Changing a minibinder against a Rhodocyclales four helix bundle protein

The target is a four helix bundle protein from Rhodocyclales, with this sequence: MRKKSSRSPRLVAKLLPPMQHCRLVIGPRIHLDLLLAGSFDFAYVCSVAGLLNVAGSAAYHKGHREVQAEIHKGQYVVLRLIENARGPDETEALVIRDALNVADRWLVAQDTLILAKAINSCERESAYLKQVLSPRLSNS

The starting binder is an 82-residue miniprotein: MKKILEIIFLLEPDFVPSEEKRKEIEKEGEKKLEKVDETNEEKLLEVIKEIYKLFGIDEKEALIRAKVIAKYMISEIKREKQ

A model of the two together, with the target as the first chain:
């Protein structure tokens, strides 16, 4: 077996299959739709928050103020869902979905290295939020 | 076909508890995908829903997950042809 995979992180990021990108697009949308349908899970909220937080932070640091502001509208609504441990209503879901659309479109337009970093950061952010906000473990 | 299964396993690592169960789902999922017209969103959605049910996910949640994935796959096919 050849040892090629560790030569260059940048080359590996450029060769990431489109499937890794779909985690940013598909996962949070599934989770938002499950939340709206009444299937509440903090993990779903953290998944959505993770993407918005990562995209919002990246847009802020690159000086893309309009993108950051649009994403922030969704972040604010998600924060209220977290604080109240609940899923969104239809109006709230629309605001969050619009923010997800802005975040996804903006991230896809960035270079492959930024996209790969965003994927990894979203997973870490979601896990961190779950850890901090985790509901009690089931007693049964 | 294979691409759809890869997406599902990428998104659902916690639903497949054993290597044996994973291989079973892959085998049955590939059979279901062989006959689907990947350009037909409704048929694609139905097949993906049935694959999610192999994971033990109920009808309602399977439908929600399948709807998002089917829409994504159709959008990607359109983008690649342009």
């Amino acid at each position: 077996m050849r040892k090629k995979s560790s030569r260059s992180p940048r080359l590996v990021a450029k060769l990431l299959p489109p499937m890794q990108h779909c985690r940013l697009v598909i996962g949070p949308r599934i989770h938002l739709d499950l939340l709206l349908a009444g299937s509440f899970d903090f993990a779903y909220v953290c998944s959505v928050a993770g993407l918005l937080n990562v995209a919002g932070s990246a847009a802020y640091h690159k000086g893309h103020r309009e993108v950051q502001a649009e994403i922030h509208k969704g972040q604010y609504v998600v924060l209220r869902l977290i604080e109240n441990a609940r899923g969104p209503d239809e109006t709230e879901a629309l605001v969050i979905r619009d923010a997800l659309n802005v975040a996804d479109r903006w991230l896809v337009a960035q270079d492959t290295l930024i996209l790969a970093k965003a994927i990894n950061s979203c997973e870490r952010e979601s896990a961190y939020l779950k850890q901090v906000l985790s509901p009690r473990l089931s007693n049964s | 076909m294979k691409k759809i299964l890869e997406i599902i396993f990428l998104l659902e690592p916690d639903f497949v508890p054993s290597e044996e169960k994973r291989k079973e789902i892959e085998k049955e999922g590939e059979k279901k995908l062989e006959k689907v017209d990947e350009t037909n969103e409704e048929k694609l959605l139905e097949v993906i829903k049935e694959i999610y049910k192999l994971f033990g996910i109920d009808e309602k949640e399977a439908l929600i997950r399948a709807k998002v994935i089917a829409k994504y796959m159709i959008s990607e096919i359109k983008r690649e042809k342009q």

All structures and effects on binding described here are computed predictions, not measurements.

The starting binder is the first parent, the design against which variants are compared. Does changing its isoleucine 7 to alanine, leucine 11 to methionine and arginine 65 to lysine weaken or strengthen its association with the target?

Result: It is predicted to weaken it greatly, so the parent stays. In binder helix 1, Ile7 rests against the target's Met19, Cys22 and Ile26, whereas the small alanine only grazes Met19 and Cys22. Binder Met11 keeps the contact with target Ile26 and adds Arg23. In helix 4, Lys65 still lies against target Ile30 but lacks the arginine's hydrogen bond to target Tyr44. Either loss could matter, and this variant cannot separate them.

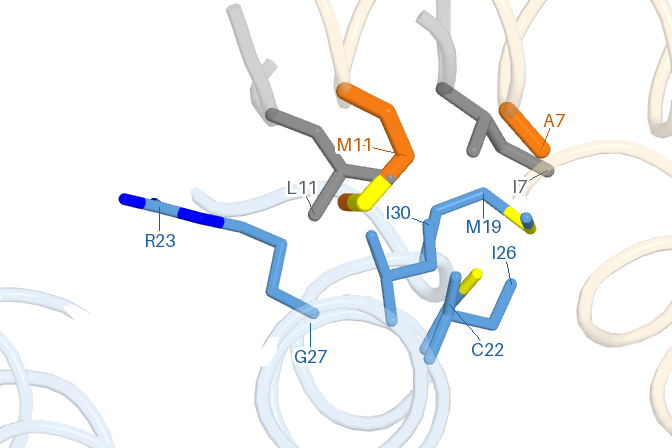
Leucine 11 to methionine and isoleucine 7 to alanine near target Met19, Cys22, Arg23 and Ile26, with old side chains gray, new ones orange and target residues blue. These views use one predicted model apiece and draw its polar contacts as dashes; a bond that most other predictions lack is treated as absent in the text.

Would changing leucine 10 to tryptophan, glutamate 61 to lysine and arginine 65 to lysine damage the interface?

Result: Yes, predicted binding suffers, and the changes are dropped. Binder Trp10 meets target Met19 and Arg23 as the leucine does, and binder Lys61 keeps the glutamate's contact with target Leu34. The visible loss is again the hydrogen bond to target Tyr44, though the added bulk or reversed charge may also contribute.

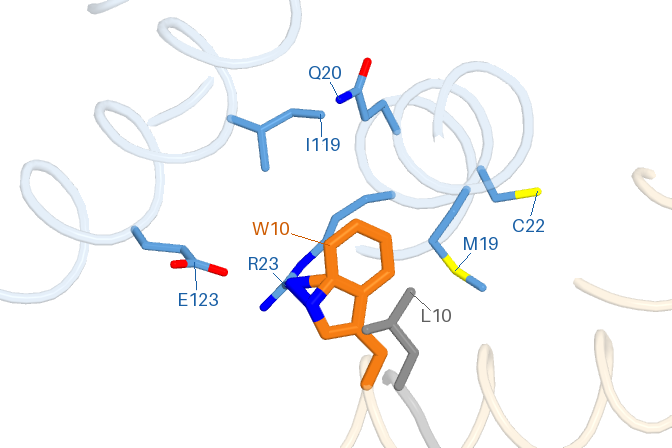
Leucine 10 to tryptophan, with target Met19, Gln20, Cys22 and Arg23.

Is the isoleucine 69 to valine variant a better binder than the parent?

Result: No, they are predicted to be on par, and the parent is kept. Binder Ile69, in helix 4, sits against target Ile30. Valine, one carbon smaller, only brushes target Ile26 and Ile30, which suggests that snug packing here is not essential.

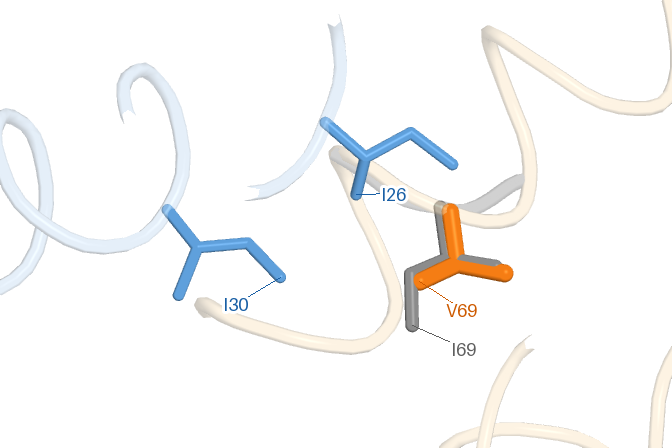
Isoleucine 69 to valine, with target Ile26 and Ile30.

Is changing arginine 65 to isoleucine deleterious to binding?

Result: Yes, strongly so in the prediction, and the arginine stays. Isoleucine preserves the contact with target Ile30 but has no polar group to offer target Tyr44. Arginine can do both jobs, packing with its hydrocarbon stem and hydrogen bonding with its tip. Since this change stands alone, it shows how much the model depends on binder Arg65.

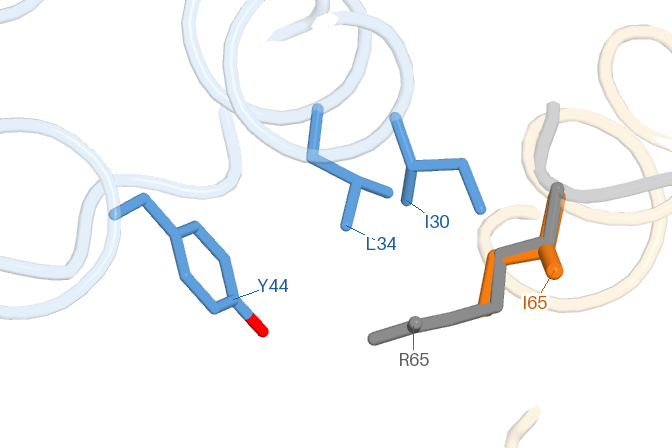
Arginine 65 to isoleucine, with target Ile30, Leu34 and Tyr44.

Does changing arginine 65 to methionine weaken or strengthen the association?

Result: It is predicted to weaken it severely, leaving the parent in place. The variant has no reliably modelled position on the target. Methionine is long and flexible enough to mimic the stem that lies on target Ile30, so the likely missing ingredient is the charged tip that bonds to target Tyr44.

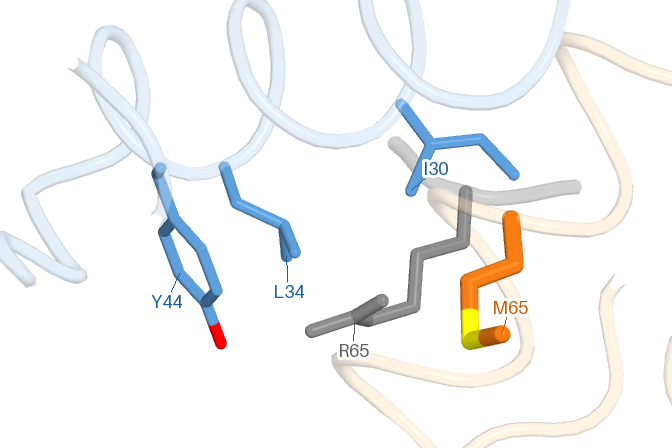
Arginine 65 to methionine, with target Ile30, Leu34 and Tyr44.

Would changing proline 13 to aspartate harm the interface?

Result: No, it is predicted to benefit binding, and this variant becomes the parent. Binder position 13 lies in the loop after helix 1, and neither residue makes lasting contact with the target. Nearby, however, the backbone of binder Leu10 gains a hydrogen bond to target Arg23. Removing the rigid proline may let the end of the helix settle into a position that allows this bond.

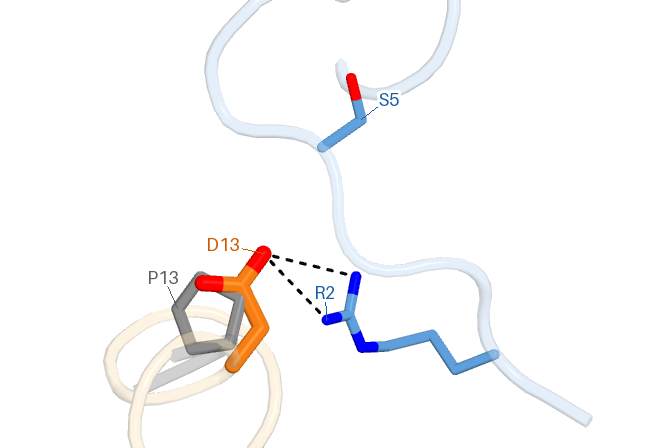
Proline 13 to aspartate, with the old binder laid onto the new pose and target Arg2 and Ser5 drawn.

Does the glutamate 19 to serine variant bind better than this new parent?

Result: No, the two are expected to bind about equally, and the change is not kept. Binder position 19, in helix 2, has no persistent contact with the target as either residue, so removing its charge plausibly matters little.

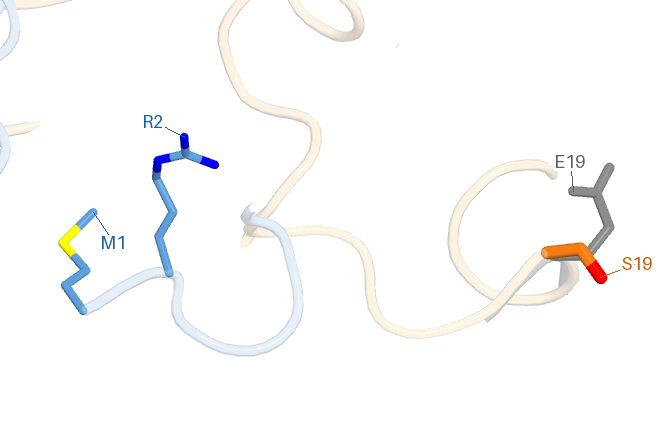
Glutamate 19 to serine, with target Met1 and Arg2.

Is it deleterious to change glutamate 19 to proline, lysine 43 to alanine and isoleucine 57 to lysine together?

Result: No, the combination is predicted to be advantageous, and all three changes join Asp13 in the new parent. These binder positions lie in helix 2, helix 3 and a loop, respectively. None holds a contact with the target before or after, so contacts do not explain the gain. An effect on the binder's own fold or charge is possible, but no single change can be credited.

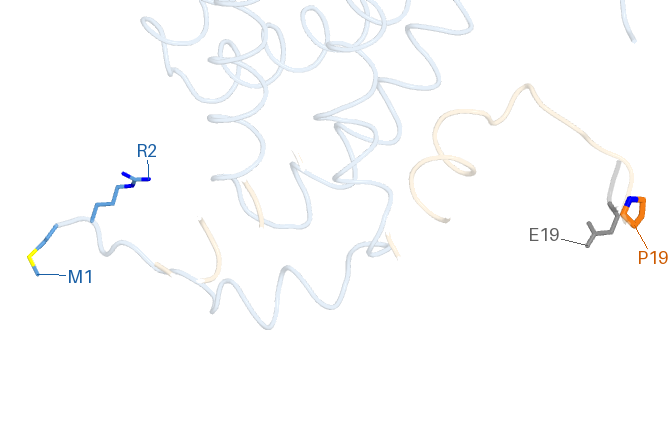
Glutamate 19 to proline, with target Met1 and Arg2.

Does changing isoleucine 69 to lysine weaken or strengthen the association?

Result: It weakens the predicted association, so Ile69 remains. The lysine gives up target Ile30 and only skims Ile26, and the binder shifts on the target. Binder Leu11 loses target Ile26, while binder Glu6 and Glu12 come to rest on target Met19 and Ile30, and binder Asp14 hydrogen bonds to target His31. These additions do not compensate. Since valine is tolerated here, the trouble is probably a long, charged side chain beside a nonpolar patch.

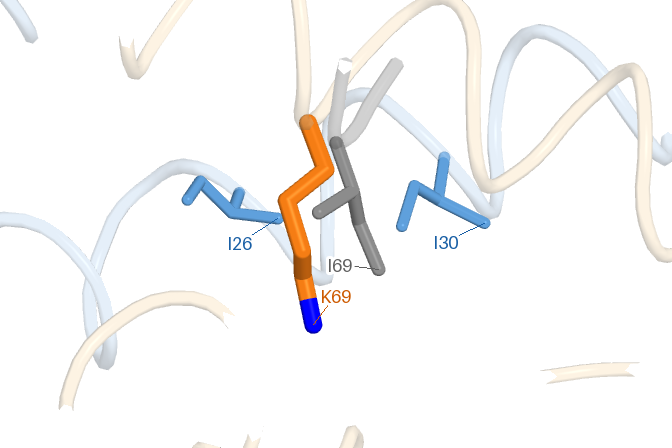
Isoleucine 69 to lysine, with target Ile26 and Ile30.

Would changing leucine 10 to valine damage the interface?

Result: No, predicted binding holds at about the same level, and the parent is retained. Valine keeps target Met19 and Arg23, adds Gln20, and preserves the backbone hydrogen bond, which needs no particular side chain. Target Cys22 gains contact with binder Leu11 but loses binder Tyr72, and binder Asp13 comes near the like charge of target Glu123. These small gains and losses may cancel.

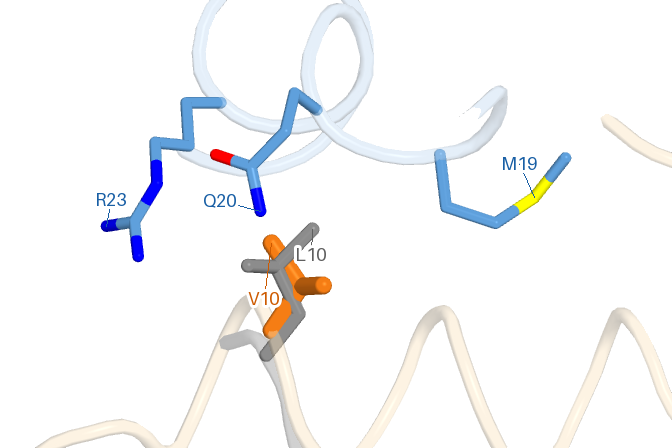
Leucine 10 to valine, with target Met19, Gln20 and Arg23.

Does changing leucine 5 to aspartate, asparagine 40 to aspartate and arginine 65 to isoleucine make a better binder than the parent?

Result: No, it is predicted to be a far poorer binder and is set aside. No dependable binding arrangement emerges. In the parent, binder Leu5 in helix 1 and Asn40 in a loop make no regular contact with the target, while Arg65 engages target Ile30 and Tyr44. Isoleucine 65 is very costly alone and is the likeliest cause, although the aspartates may add to the damage.

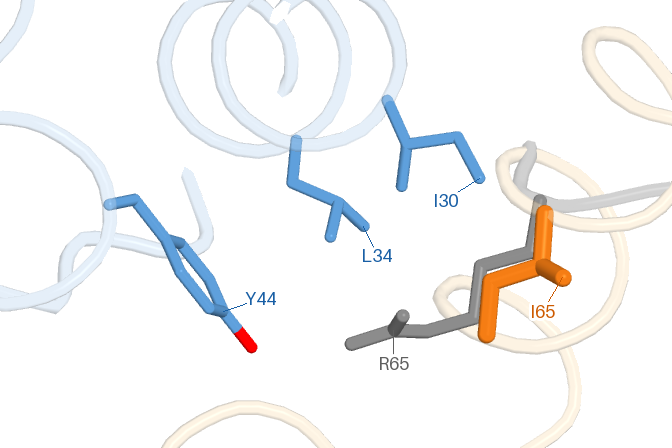
Arginine 65 to isoleucine, with the variant laid onto the earlier design's pose beside target Ile30, Leu34 and Tyr44.

Is changing glutamate 6 to methionine, aspartate 14 to glutamate and arginine 65 to isoleucine deleterious to binding?

Result: Yes, the predicted loss is large, and the parent stands. Binder position 6 only grazes target Met19 with either side chain. In the binder's loop, the longer Glu14 forms a new salt bridge with target Lys130. But Ile65, though still on target Ile30, cannot bond to Tyr44, and binder Val68 loses target Arg29. The salt bridge apparently cannot make up for these losses.

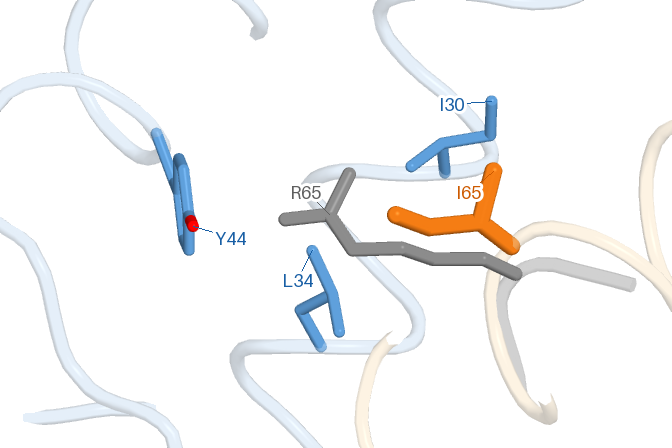
Arginine 65 to isoleucine, with target Ile30, Leu34 and Tyr44.

Does changing isoleucine 64 to phenylalanine weaken or strengthen the association?

Result: It is predicted to weaken it sharply, and the isoleucine is kept. Binder Ile64, in helix 4, fits against target Asp33 and Leu34, whereas the variant cannot be placed on the target with confidence. Both side chains are hydrophobic, so shape is the probable problem: there may be no room for a broad, rigid ring.

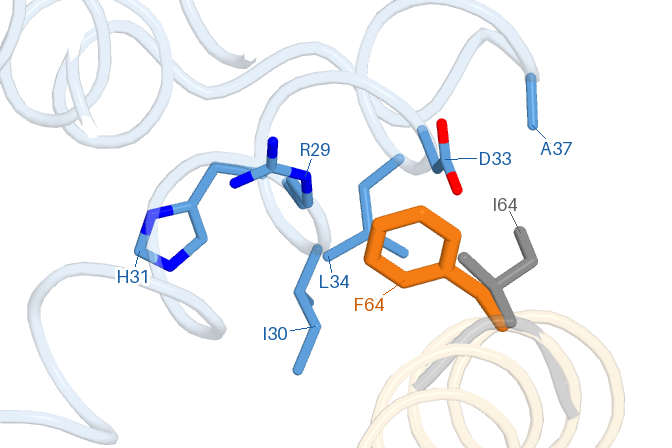
Isoleucine 64 to phenylalanine, with the variant laid onto the earlier design's pose near target Ile30, Asp33, Leu34 and Ala37.

Would changing leucine 10 to lysine, leucine 11 to glutamine and tyrosine 72 to serine hurt the interface?

Result: Yes, predicted binding suffers badly, and none of the changes is kept. In the parent, Leu10 covers target Met19 and Arg23, Leu11 covers target Arg23 and Ile26, and Tyr72 in helix 4 lies across target Cys22, Val25 and Ile26. The variant yields no trustworthy complex. Its polar replacements probably strip away too much hydrophobic surface, though their separate effects are unknown.

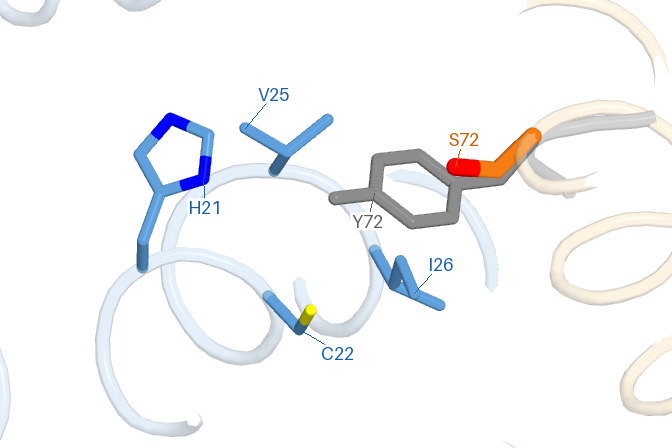
Tyrosine 72 to serine, with the variant laid onto the earlier design's pose near target His21, Cys22, Val25 and Ile26.

Is a variant changing isoleucine 7 to lysine, valine 68 to phenylalanine and isoleucine 69 to lysine a better binder than the parent?

Result: No, it is expected to be much poorer, so the parent stays. The parent's Ile7 touches target Met19 and Cys22, its Val68 meets target Arg29 and Ile30, and its Ile69 also meets Ile30. The variant's position on the target is uncertain. Lysine 69 is unfavorable alone, and a charge at 7 or a ring at 68 could compound the harm.

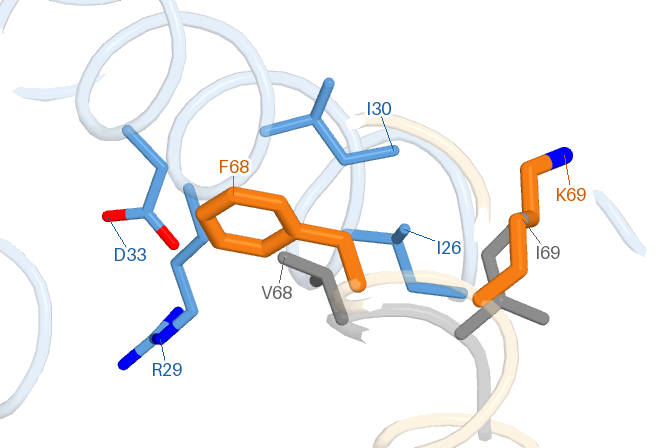
Valine 68 to phenylalanine and isoleucine 69 to lysine, with the variant laid onto the earlier design's pose near target Ile26, Arg29, Ile30 and Asp33.

Is changing isoleucine 7 to arginine, glutamate 61 to glutamine and arginine 65 to glutamate deleterious to binding?

Result: Yes, heavily so in the model, and the variant is discarded. It finds no convincing placement. The replaced residues contact target Met19 and Cys22 (Ile7), Leu34 (Glu61), and Ile30 and Tyr44 (Arg65). Glutamine is a mild substitute, so the likelier causes are the charge brought to a nonpolar patch at 7 and the shorter, oppositely charged side chain at 65.

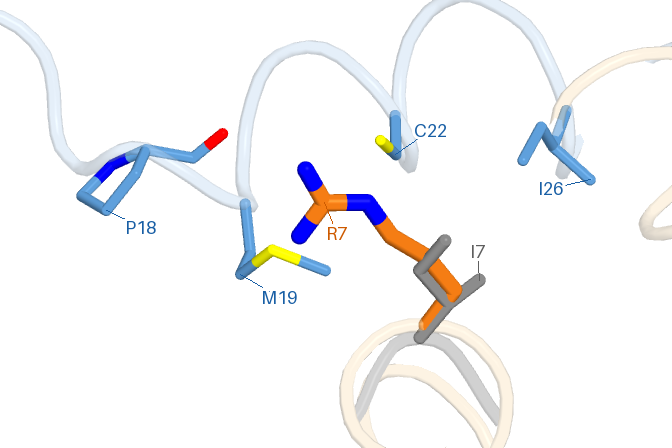
Isoleucine 7 to arginine, with the variant laid onto the earlier design's pose near target Pro18, Met19, Cys22 and Ile26.

The best design overall carries proline 13 to aspartate, glutamate 19 to proline, lysine 43 to alanine and isoleucine 57 to lysine. It is predicted to bind better than the start, with a confidently modelled interface. Its sequence is: MKKILEIIFLLEDDFVPSPEKRKEIEKEGEKKLEKVDETNEEALLEVIKEIYKLFGKDEKEALIRAKVIAKYMISEIKREKQ

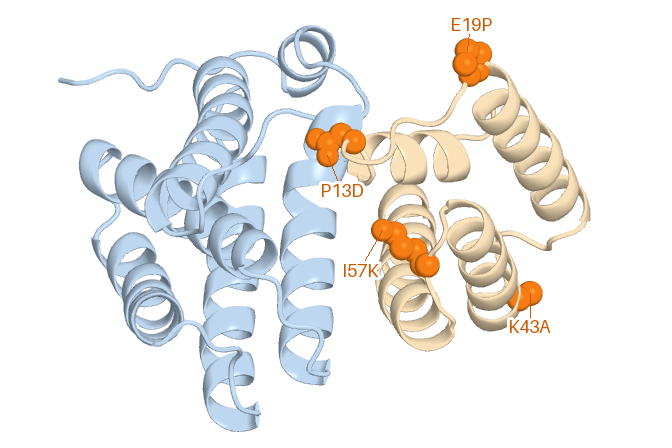
The whole final complex, with the target pale blue, the binder pale orange and side chains that differ from the start as orange spheres.

For this target, the predictions favor a largely nonpolar face built from binder helices 1 and 4. In helix 1, Ile7, Leu10 and Leu11, flanked by Lys3, cover the target's Met19, Cys22, Arg23 and Ile26, with valine tolerated at 10. In helix 4, Ile64, Val68, Ile69 and Tyr72 cover the target from Cys22 to Leu34, with valine tolerated at 69. Binder Glu61 also meets target Leu34, and binder Lys60 hydrogen bonds to the backbone of target Ala37. The clearest preference is for arginine at binder position 65, lying on target Ile30 and bonding to Tyr44: every variant that replaces it fares worse.

The predictions argue against phenylalanine at binder position 64 and lysine at 69. They also disfavor small or polar residues at 7 and polar replacements across 10, 11 and 72, though that evidence comes only from combined changes. The predicted gains come from positions outside the contact face, notably aspartate at 13, which accompanies a hydrogen bond from the backbone of binder Leu10 to target Arg23.